Edits to a minibinder against arginine decarboxylase

Target, arginine decarboxylase from Euryarchaeota: MQLTKVYSEILLVSGKGFGNTELSAFDSALRDAGIGNLNLVRVSSIVPRGCRIVEKLNRPLIEGEILPCVYTHYESNRKGEVISSAISVALGPEYGVIAEYSGPTSKKDSERISEEIAIEMIEGRGLDLERIMKTSVELRVSDNFGSVVSAALFVR

Starting binder: MKLNKNKAVLLEVKDLKEFLKEQDLPAYVYIYRKDGKLLAYVAKTKKLLEKAMDKVKKELPDEDLRFTETWIIKDKKMLDKFFKEYSK

This is the structural model for those sequences.
Amino acid sequence: MQLTKVYSEILLVSGKGFGNTELSAFDSALRDAGIGNLNLVRVSSIVPRGCRIVEKLNRPLIEGEILPCVYTHYESNRKGEVISSAISVALGPEYGVIAEYSGPTSKKDSERISEEIAIEMIEGRGLDLERIMKTSVELRVSDNFGSVVSAALFVR
Amino acid sequence: MKLNKNKAVLLEVKDLKEFLKEQDLPAYVYIYRKDGKLLAYVAKTKKLLEKAMDKVKKELPDEDLRFTETWIIKDKKMLDKFFKEYSK
Repeated sequence: MQLTKVYSEILLVSGKGFGNTELSAFDSALRDAGIGNLNLVRVSSIVPRGCRIVEKLNRPLIEGEILPCVYTHYESNRKGEVISSAISVALGPEYGVIAEYSGPTSKKDSERISEEIAIEMIEGRGLDLERIMKTSVELRVSDNFGSVVSAALFVR
Repeated sequence: MKLNKNKAVLLEVKDLKEFLKEQDLPAYVYIYRKDGKLLAYVAKTKKLLEKAMDKVKKELPDEDLRFTETWIIKDKKMLDKFFKEYSK
């Protein structure tokens, strides 16, 4: 069965936003990332064979479309707190891995942590690391909830 | 021009193919976007590339660095893969 042929691209994006609640802040971050009008089905960690990682799609996303996604997000209302999210994609010769991290830390830290996880995952498979692709964002929390999100969205 | 162990070289990605053809491998490439252009740092070692990446992160706003890419070009097979990706 060739199920992986169905997903030709992975959109790698991050976004950030504010809201009066955790959910409305997250919605704002998803909209900033350009994926706010979708239904996301969380999947784990593998880049399919033959799949391209892109920062931009050639087609619009359809409102309510249900798509597989690796994502992480973090919300906070603690004024002055720095929050961040990151995804690192580590590609070997034929396929790759996706690692995510988010928390009350800098973008540099979230990138480093997600990268370390992705490298461990690629090495655990005995794959030679060929490429690392990253998306990340950080936000300093203000008077309401802040949210950061990073996502690897599987697209057909 | 040949890379050395003391510095990374900054190029526009459009010039990267001709530059990399002249280099001994391995080479490490960091690609990022600035002012609508794709730029690349190329370095002889991972440590030199990481230093260049840290410099870029300090100099550019978060909005410019939401997506970045690193290639580890250890041999000619990888170089051919790189050229194929950036010939499109």

All structures and binding effects described here were predicted by computation, not measured.

Trial 1. With asparagine in place of the binder's Arg66, aspartate in place of Lys74 and arginine in place of Glu85, predicted affinity decreased sharply. No reliable binding position emerged. Loop residues Arg66 and Lys74 had formed salt bridges with target Asp32 and Asp128, respectively, so removing both positive charges was a plausible cause. The starting design remained the baseline.

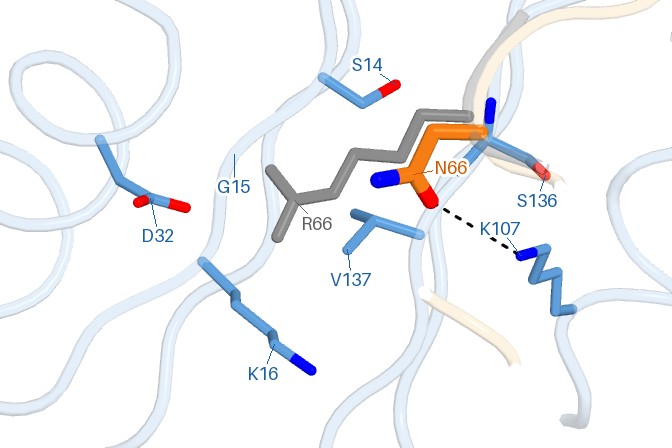
Asparagine (orange) in place of Arg66 (gray), with target residues in blue, including Ser14, Lys16 and Asp32. Dashes in these pictures mark polar contacts in a single prediction; a bond that most other predictions lack is treated as absent in the text.

Trial 2. Lysine in place of both Arg33 and Glu69 decreased predicted affinity. The shorter Lys33 failed to keep arginine's salt bridge to target Glu55. On the binder's fourth strand, Lys69 still lay against target Met133, but its positive charge faced target Arg131, which the glutamate had attracted.

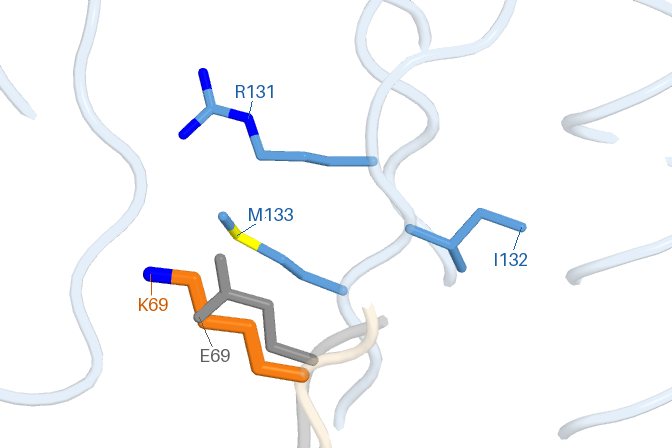
Lysine in place of Glu69, with target Arg131, Ile132 and Met133.

Trial 3. Phenylalanine in place of Lys57 and isoleucine in place of Thr70 increased predicted affinity. On the second helix, Lys57 had paired with target Glu111 but also sat near the like-charged target Lys134. The neutral ring relieved that repulsion and rested on target Lys107, Lys108 and Glu111, whose side chains have nonpolar stems. Ile70 kept the backbone hydrogen bond to target Ile132, and binder Lys46 gained a salt bridge to target Glu115. The edits' separate contributions were unresolved, and both entered the baseline.

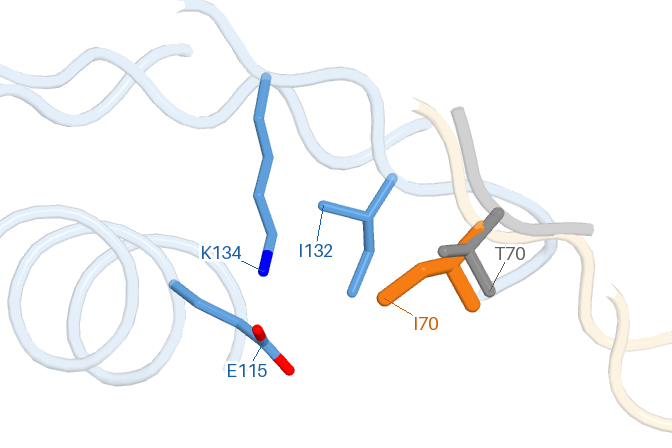
Isoleucine in place of Thr70, with target Glu115, Ile132 and Lys134.

Trial 4. Methionine in place of Arg33, with isoleucine in place of Leu65, produced a large decrease in predicted affinity. The binder could not be placed with confidence. Uncharged methionine could not replace the salt bridge to target Glu55, and isoleucine may have strained the loop where Leu65's backbone had bonded to target Lys107.

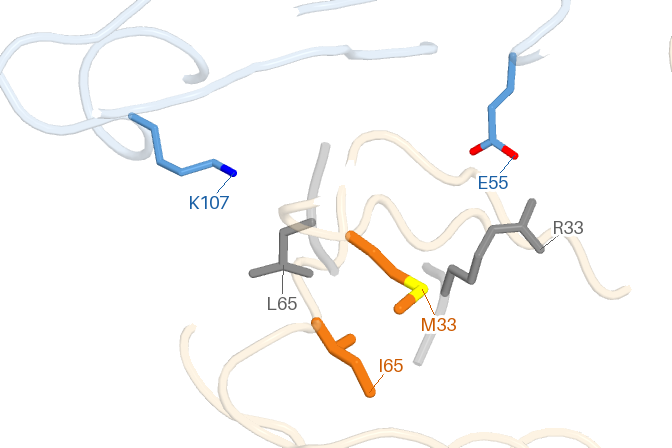
Isoleucine in place of Leu65 and methionine in place of Arg33, overlaid on the earlier pose, with target Glu55 and Lys107.

Trial 5. With threonine in place of Asp62 and leucine in place of Ile70, predicted affinity decreased. Loop residue Asp62 had bridged target Lys16 and Lys107, whereas neutral threonine merely rested against target Lys107 and Glu138. Leu70 added side-chain contact with target Ile132, but binder Glu85 lost a salt bridge to target Arg131. The lost charge pairs probably outweighed the extra packing.

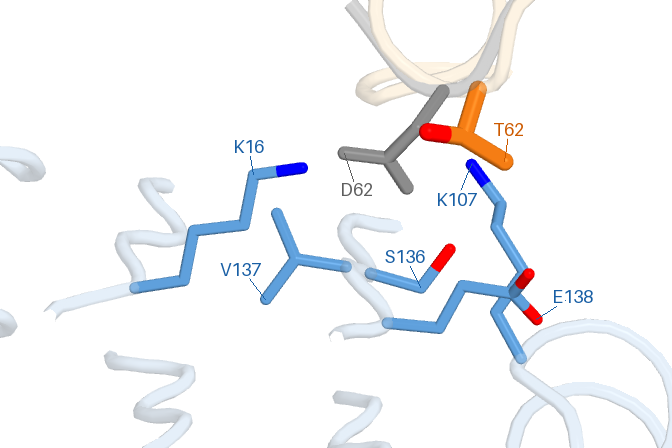
Threonine in place of Asp62, with target Lys16, Lys107, Val137 and Glu138.

Trial 6. Histidine in place of Ile70, phenylalanine in place of Ile72 and glutamine in place of Glu85 together decreased predicted affinity. Both strand positions kept their backbone bonds and touched more of the target: His70 reached Ile132, and Phe72 reached Arg131 and Ile132. Neutral Gln85, however, gave up the salt bridge to target Arg131.

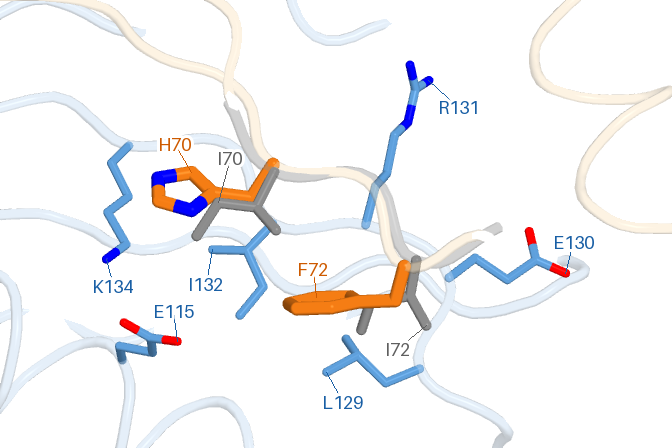
Histidine in place of Ile70 and phenylalanine in place of Ile72, with target Leu129, Arg131 and Ile132.

Trial 7. For phenylalanine in place of Arg33 and glycine in place of Arg66, the decrease in predicted affinity was large. The salt bridges to target Glu55 and Asp32 disappeared, as did position 66's hydrogen bonds to target Ser14, Thr135 and Ser136. Binder Asp62 also lost target Lys16, suggesting that Arg66 had helped organize the surrounding loop.

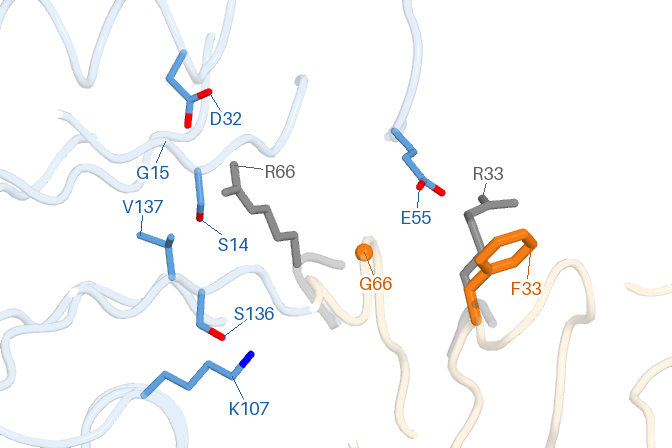
Glycine in place of Arg66 and phenylalanine in place of Arg33, with target Ser14, Asp32, Glu55 and Ser136.

Trial 8. Tryptophan in place of Arg66 and tyrosine in place of Phe67 decreased predicted affinity. Tyr67 kept phenylalanine's contacts with target Leu12, Glu55 and Met133. Trp66 retained the backbone bonds and leaned on target Glu55, but lost target Asp32 and Ser14, while binder Asp62 lost both salt bridges. Bulk apparently could not substitute for arginine's charged, hydrogen-bonding tip.

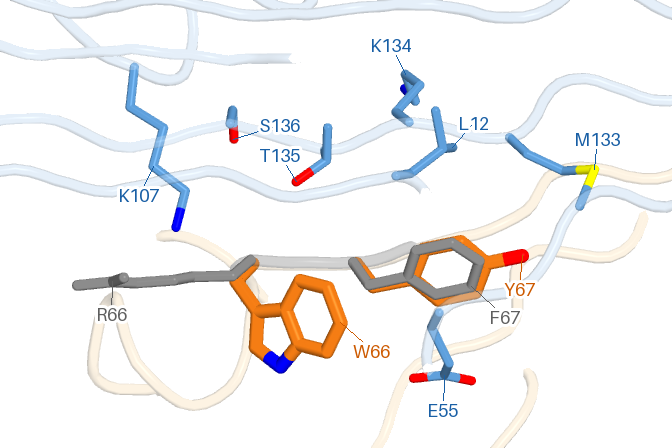
Tryptophan in place of Arg66 and tyrosine in place of Phe67, with target Leu12, Glu55, Met133 and Ser136.

Trial 9. With isoleucine in place of both Phe67 and Thr68, and phenylalanine in place of Ile72, predicted affinity decreased markedly. Position 67 traded target Met133 for Thr135, Ile68 added contact with target Lys134, and Phe72 spread onto target Glu130 and Ile132. The backbone bonds at positions 68 and 72 survived, so the contacts did not explain the decrease.

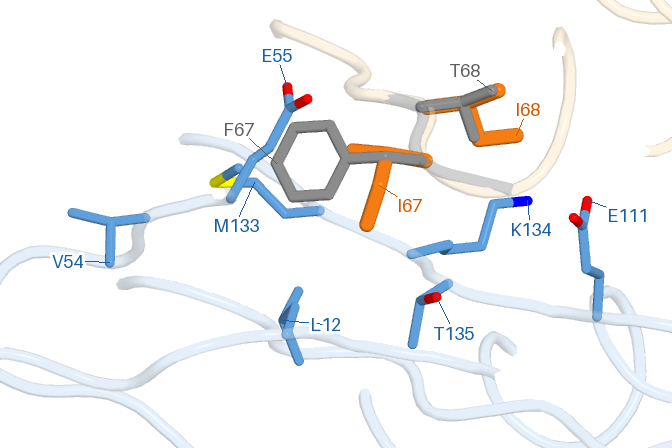
Isoleucine in place of Phe67 and Thr68, with target Leu12, Met133, Lys134 and Thr135.

Trial 10. Leucine in place of Glu69 and valine in place of Ile70 greatly decreased predicted affinity. Val70 preserved the backbone bond to target Ile132. Leu69 still touched target Met133 but could not pair with target Arg131. Together with trial 2, this suggested that the negative charge at position 69 mattered.

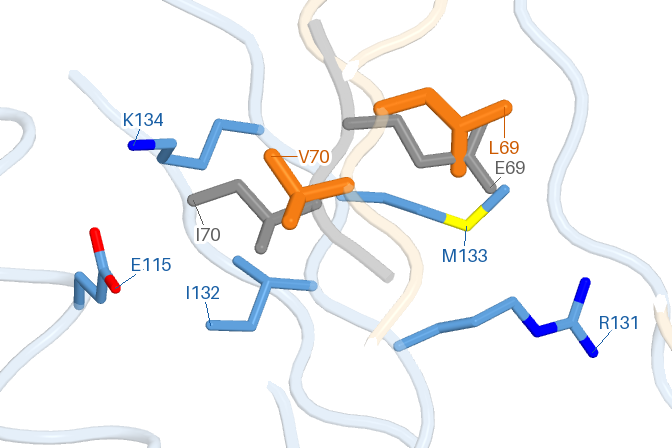
Valine in place of Ile70 and leucine in place of Glu69, with target Arg131, Ile132 and Met133.

Trial 11. With glutamate in place of Leu48, asparagine in place of Asp64 and isoleucine in place of Phe67, predicted affinity increased. Positions 48 and 64 had no lasting target contact before or after. Ile67 stayed on target Leu12 and Glu55 and exchanged Met133 for Thr135, while binder Asp62 gained packing against target Glu138. Ile67 had also appeared in trial 9, so its effect may have depended on the accompanying edits, and the contacts offered no clear cause. All three edits joined the baseline.

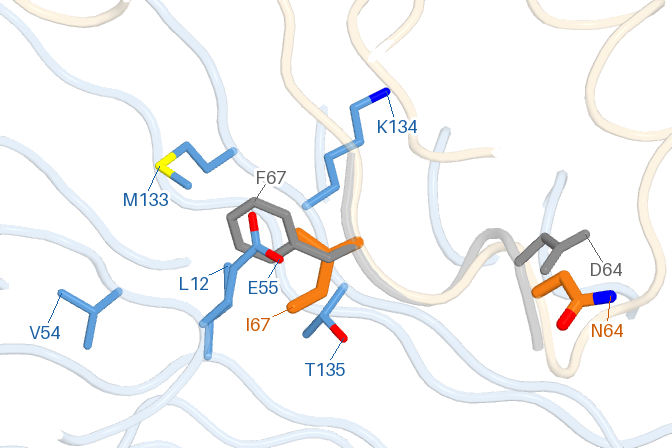
Isoleucine in place of Phe67 and asparagine in place of Asp64, with target Leu12, Glu55, Met133 and Thr135.

Trial 12. Glutamine in place of Glu63, glycine in place of Leu65 and leucine in place of Phe82 led to a decrease in predicted affinity. Gln63 lost the salt bridge to target Lys16, and position 65's backbone switched from target Lys107 to Thr135 and Ser136. Position 82 stayed clear of the target. Binder Phe57 also lost its packing on the target helix, hinting at a wider shift.

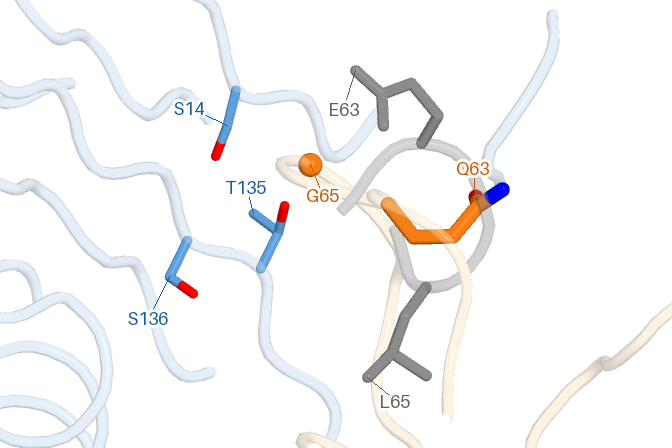
Glycine in place of Leu65 and glutamine in place of Glu63, with the earlier binder overlaid on the new pose beside target Ser14, Thr135 and Ser136.

Trial 13. Lysine in place of both Arg33 and Leu38, with methionine in place of Arg66, decreased predicted affinity. Lys38 took over the salt bridge to target Glu55 from position 33. Met66 kept its backbone bonds but could not pair with target Asp32, and binder Asp62 again lost target Lys16. Losing Arg66 seemed the likeliest cause.

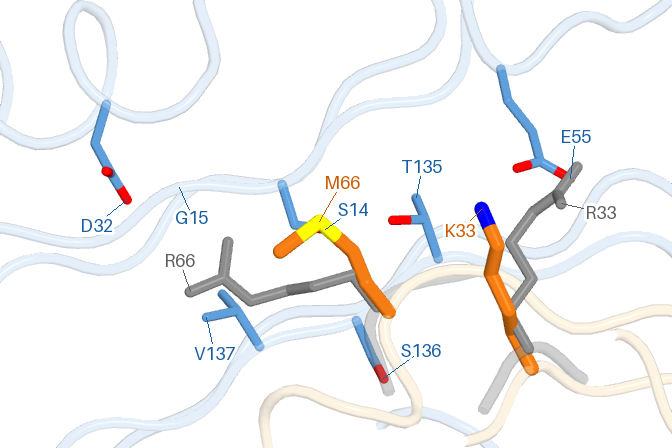
Methionine in place of Arg66 and lysine in place of Arg33, with target Ser14, Asp32, Glu55 and Ser136.

Trial 14. With lysine in place of Leu38, valine in place of Met78 and isoleucine in place of Phe83, predicted affinity decreased steeply. The modelled complex was too uncertain to yield contacts. Of the three original residues, only Met78, on the third helix, had consistently touched the target, at Glu130. The other two may have supported the binder's own fold.

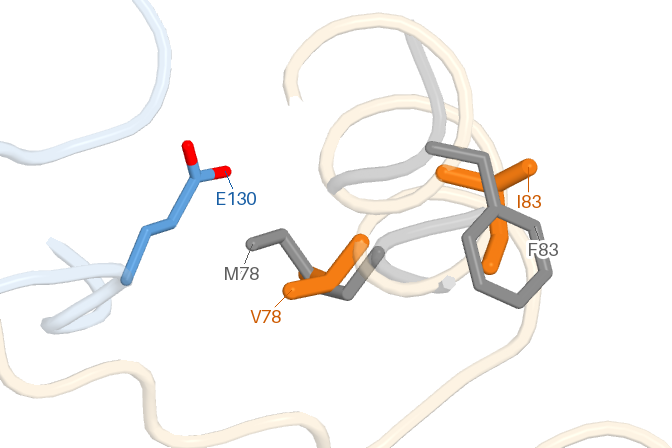
Valine in place of Met78 and isoleucine in place of Phe83, overlaid on the earlier pose, with target Glu130.

Trial 15. Lysine in place of Arg33, glutamine in place of Met53 and glycine in place of Leu65 left predicted affinity essentially unchanged. Salt bridges to target Glu55 and Glu115 were lost, as was the one between binder Asp62 and target Lys16. In exchange, Gln53 hydrogen-bonded to target Lys134, Gly65's backbone bonded to target Thr135 and Ser136, and binder Asp54 paired with target Arg112. Gains and losses apparently balanced, and the baseline was kept.

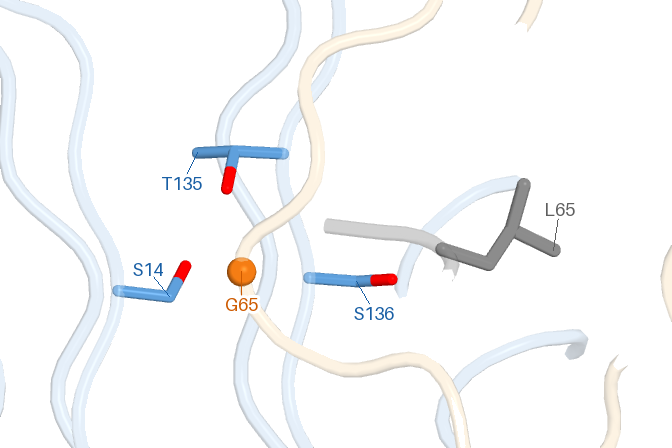
Glycine in place of Leu65, with the earlier binder overlaid on the new pose beside target Ser14, Thr135 and Ser136.

Trial 16. With valine in place of Ile72 and glutamine in place of Lys88, predicted affinity held about steady. The smaller valine preserved both the packing on target Leu129 and the backbone bond to target Glu130, and position 88 remained outside the interface. Neither edit was carried forward.

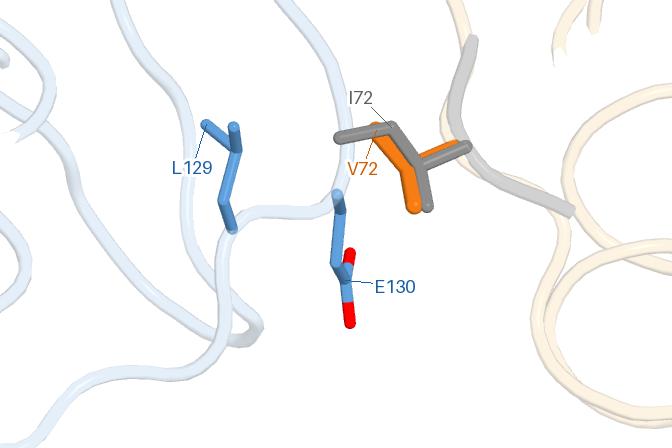
Valine in place of Ile72, with target Leu129 and Glu130.

Trial 17. Arginine in place of Glu63, phenylalanine in place of Leu65 and leucine in place of Ile70 caused a large decrease in predicted affinity. The charge reversal at position 63 swapped a salt bridge with target Lys16 for one with target Asp32, possibly competing with binder Arg66. Phe65 lost the backbone bond to target Lys107, and binder Asp62 lost its hold on target Val137 and the Glu138 backbone. Leu70 again added packing on target Ile132.

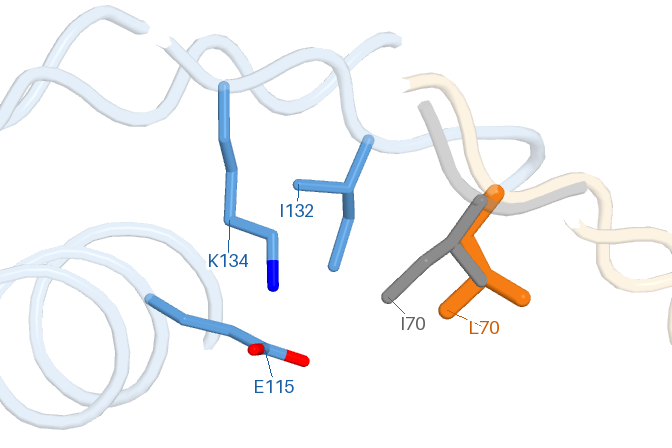
Leucine in place of Ile70, with target Glu115, Ile132 and Lys134.

Trial 18. With tryptophan in place of Thr68 and lysine in place of Met78, predicted affinity decreased strongly. Trp68 added packing on target Glu111 and Lys134, and Lys78 turned its contact with target Glu130 into a salt bridge. However, binder Arg33 lost target Glu55, and binder Phe57 lost target Lys107 and Lys108. The large tryptophan may have crowded Phe57, which also lay against target Glu111.

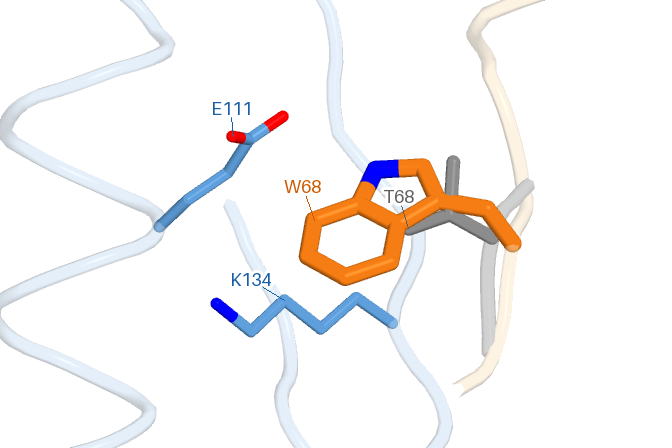
Tryptophan in place of Thr68, with target Glu111 and Lys134.

The best design was that of trial 11, carrying Glu48, Phe57, Asn64, Ile67 and Ile70. Its predicted affinity was far higher than the starting binder's, and its interface was modelled with confidence.

Final binder: MKLNKNKAVLLEVKDLKEFLKEQDLPAYVYIYRKDGKLLAYVAKTKKELEKAMDKVFKELPDENLRITEIWIIKDKKMLDKFFKEYSK

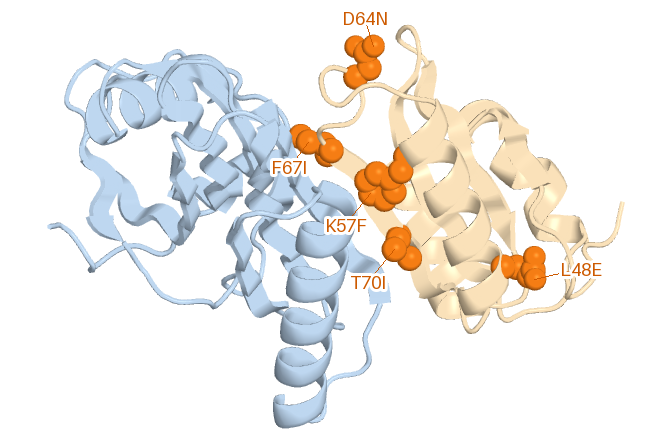
The final complex, with the target pale blue, the binder pale orange and side chains that differ from the start as orange spheres.

Overall, the predictions favored a binder strand paired with the target's through backbone bonds from positions 68, 70 and 72 to target Lys134, Ile132 and Glu130. Along it they favored modest, branched side chains: isoleucine at 67 and 70, threonine at 68, and isoleucine or valine at 72. They also favored an acid at 69 facing target Arg131 and a neutral ring at 57 against the target helix. In the loop, they favored arginine at 66 for target Asp32 and Ser14, and acids at 62 and 63 for target Lys16, with Asp62 also reaching target Lys107. Because these positions changed only alongside others, each preference was an inference.

The changes to avoid, by the same predictions, were removing Arg66, neutralizing or reversing those acids, replacing Met78, and adding bulk at 68 or 72. Arg33's salt bridge to target Glu55 appeared useful but could be offset elsewhere. Extra packing generally failed to raise predicted affinity when established charge pairs were lost.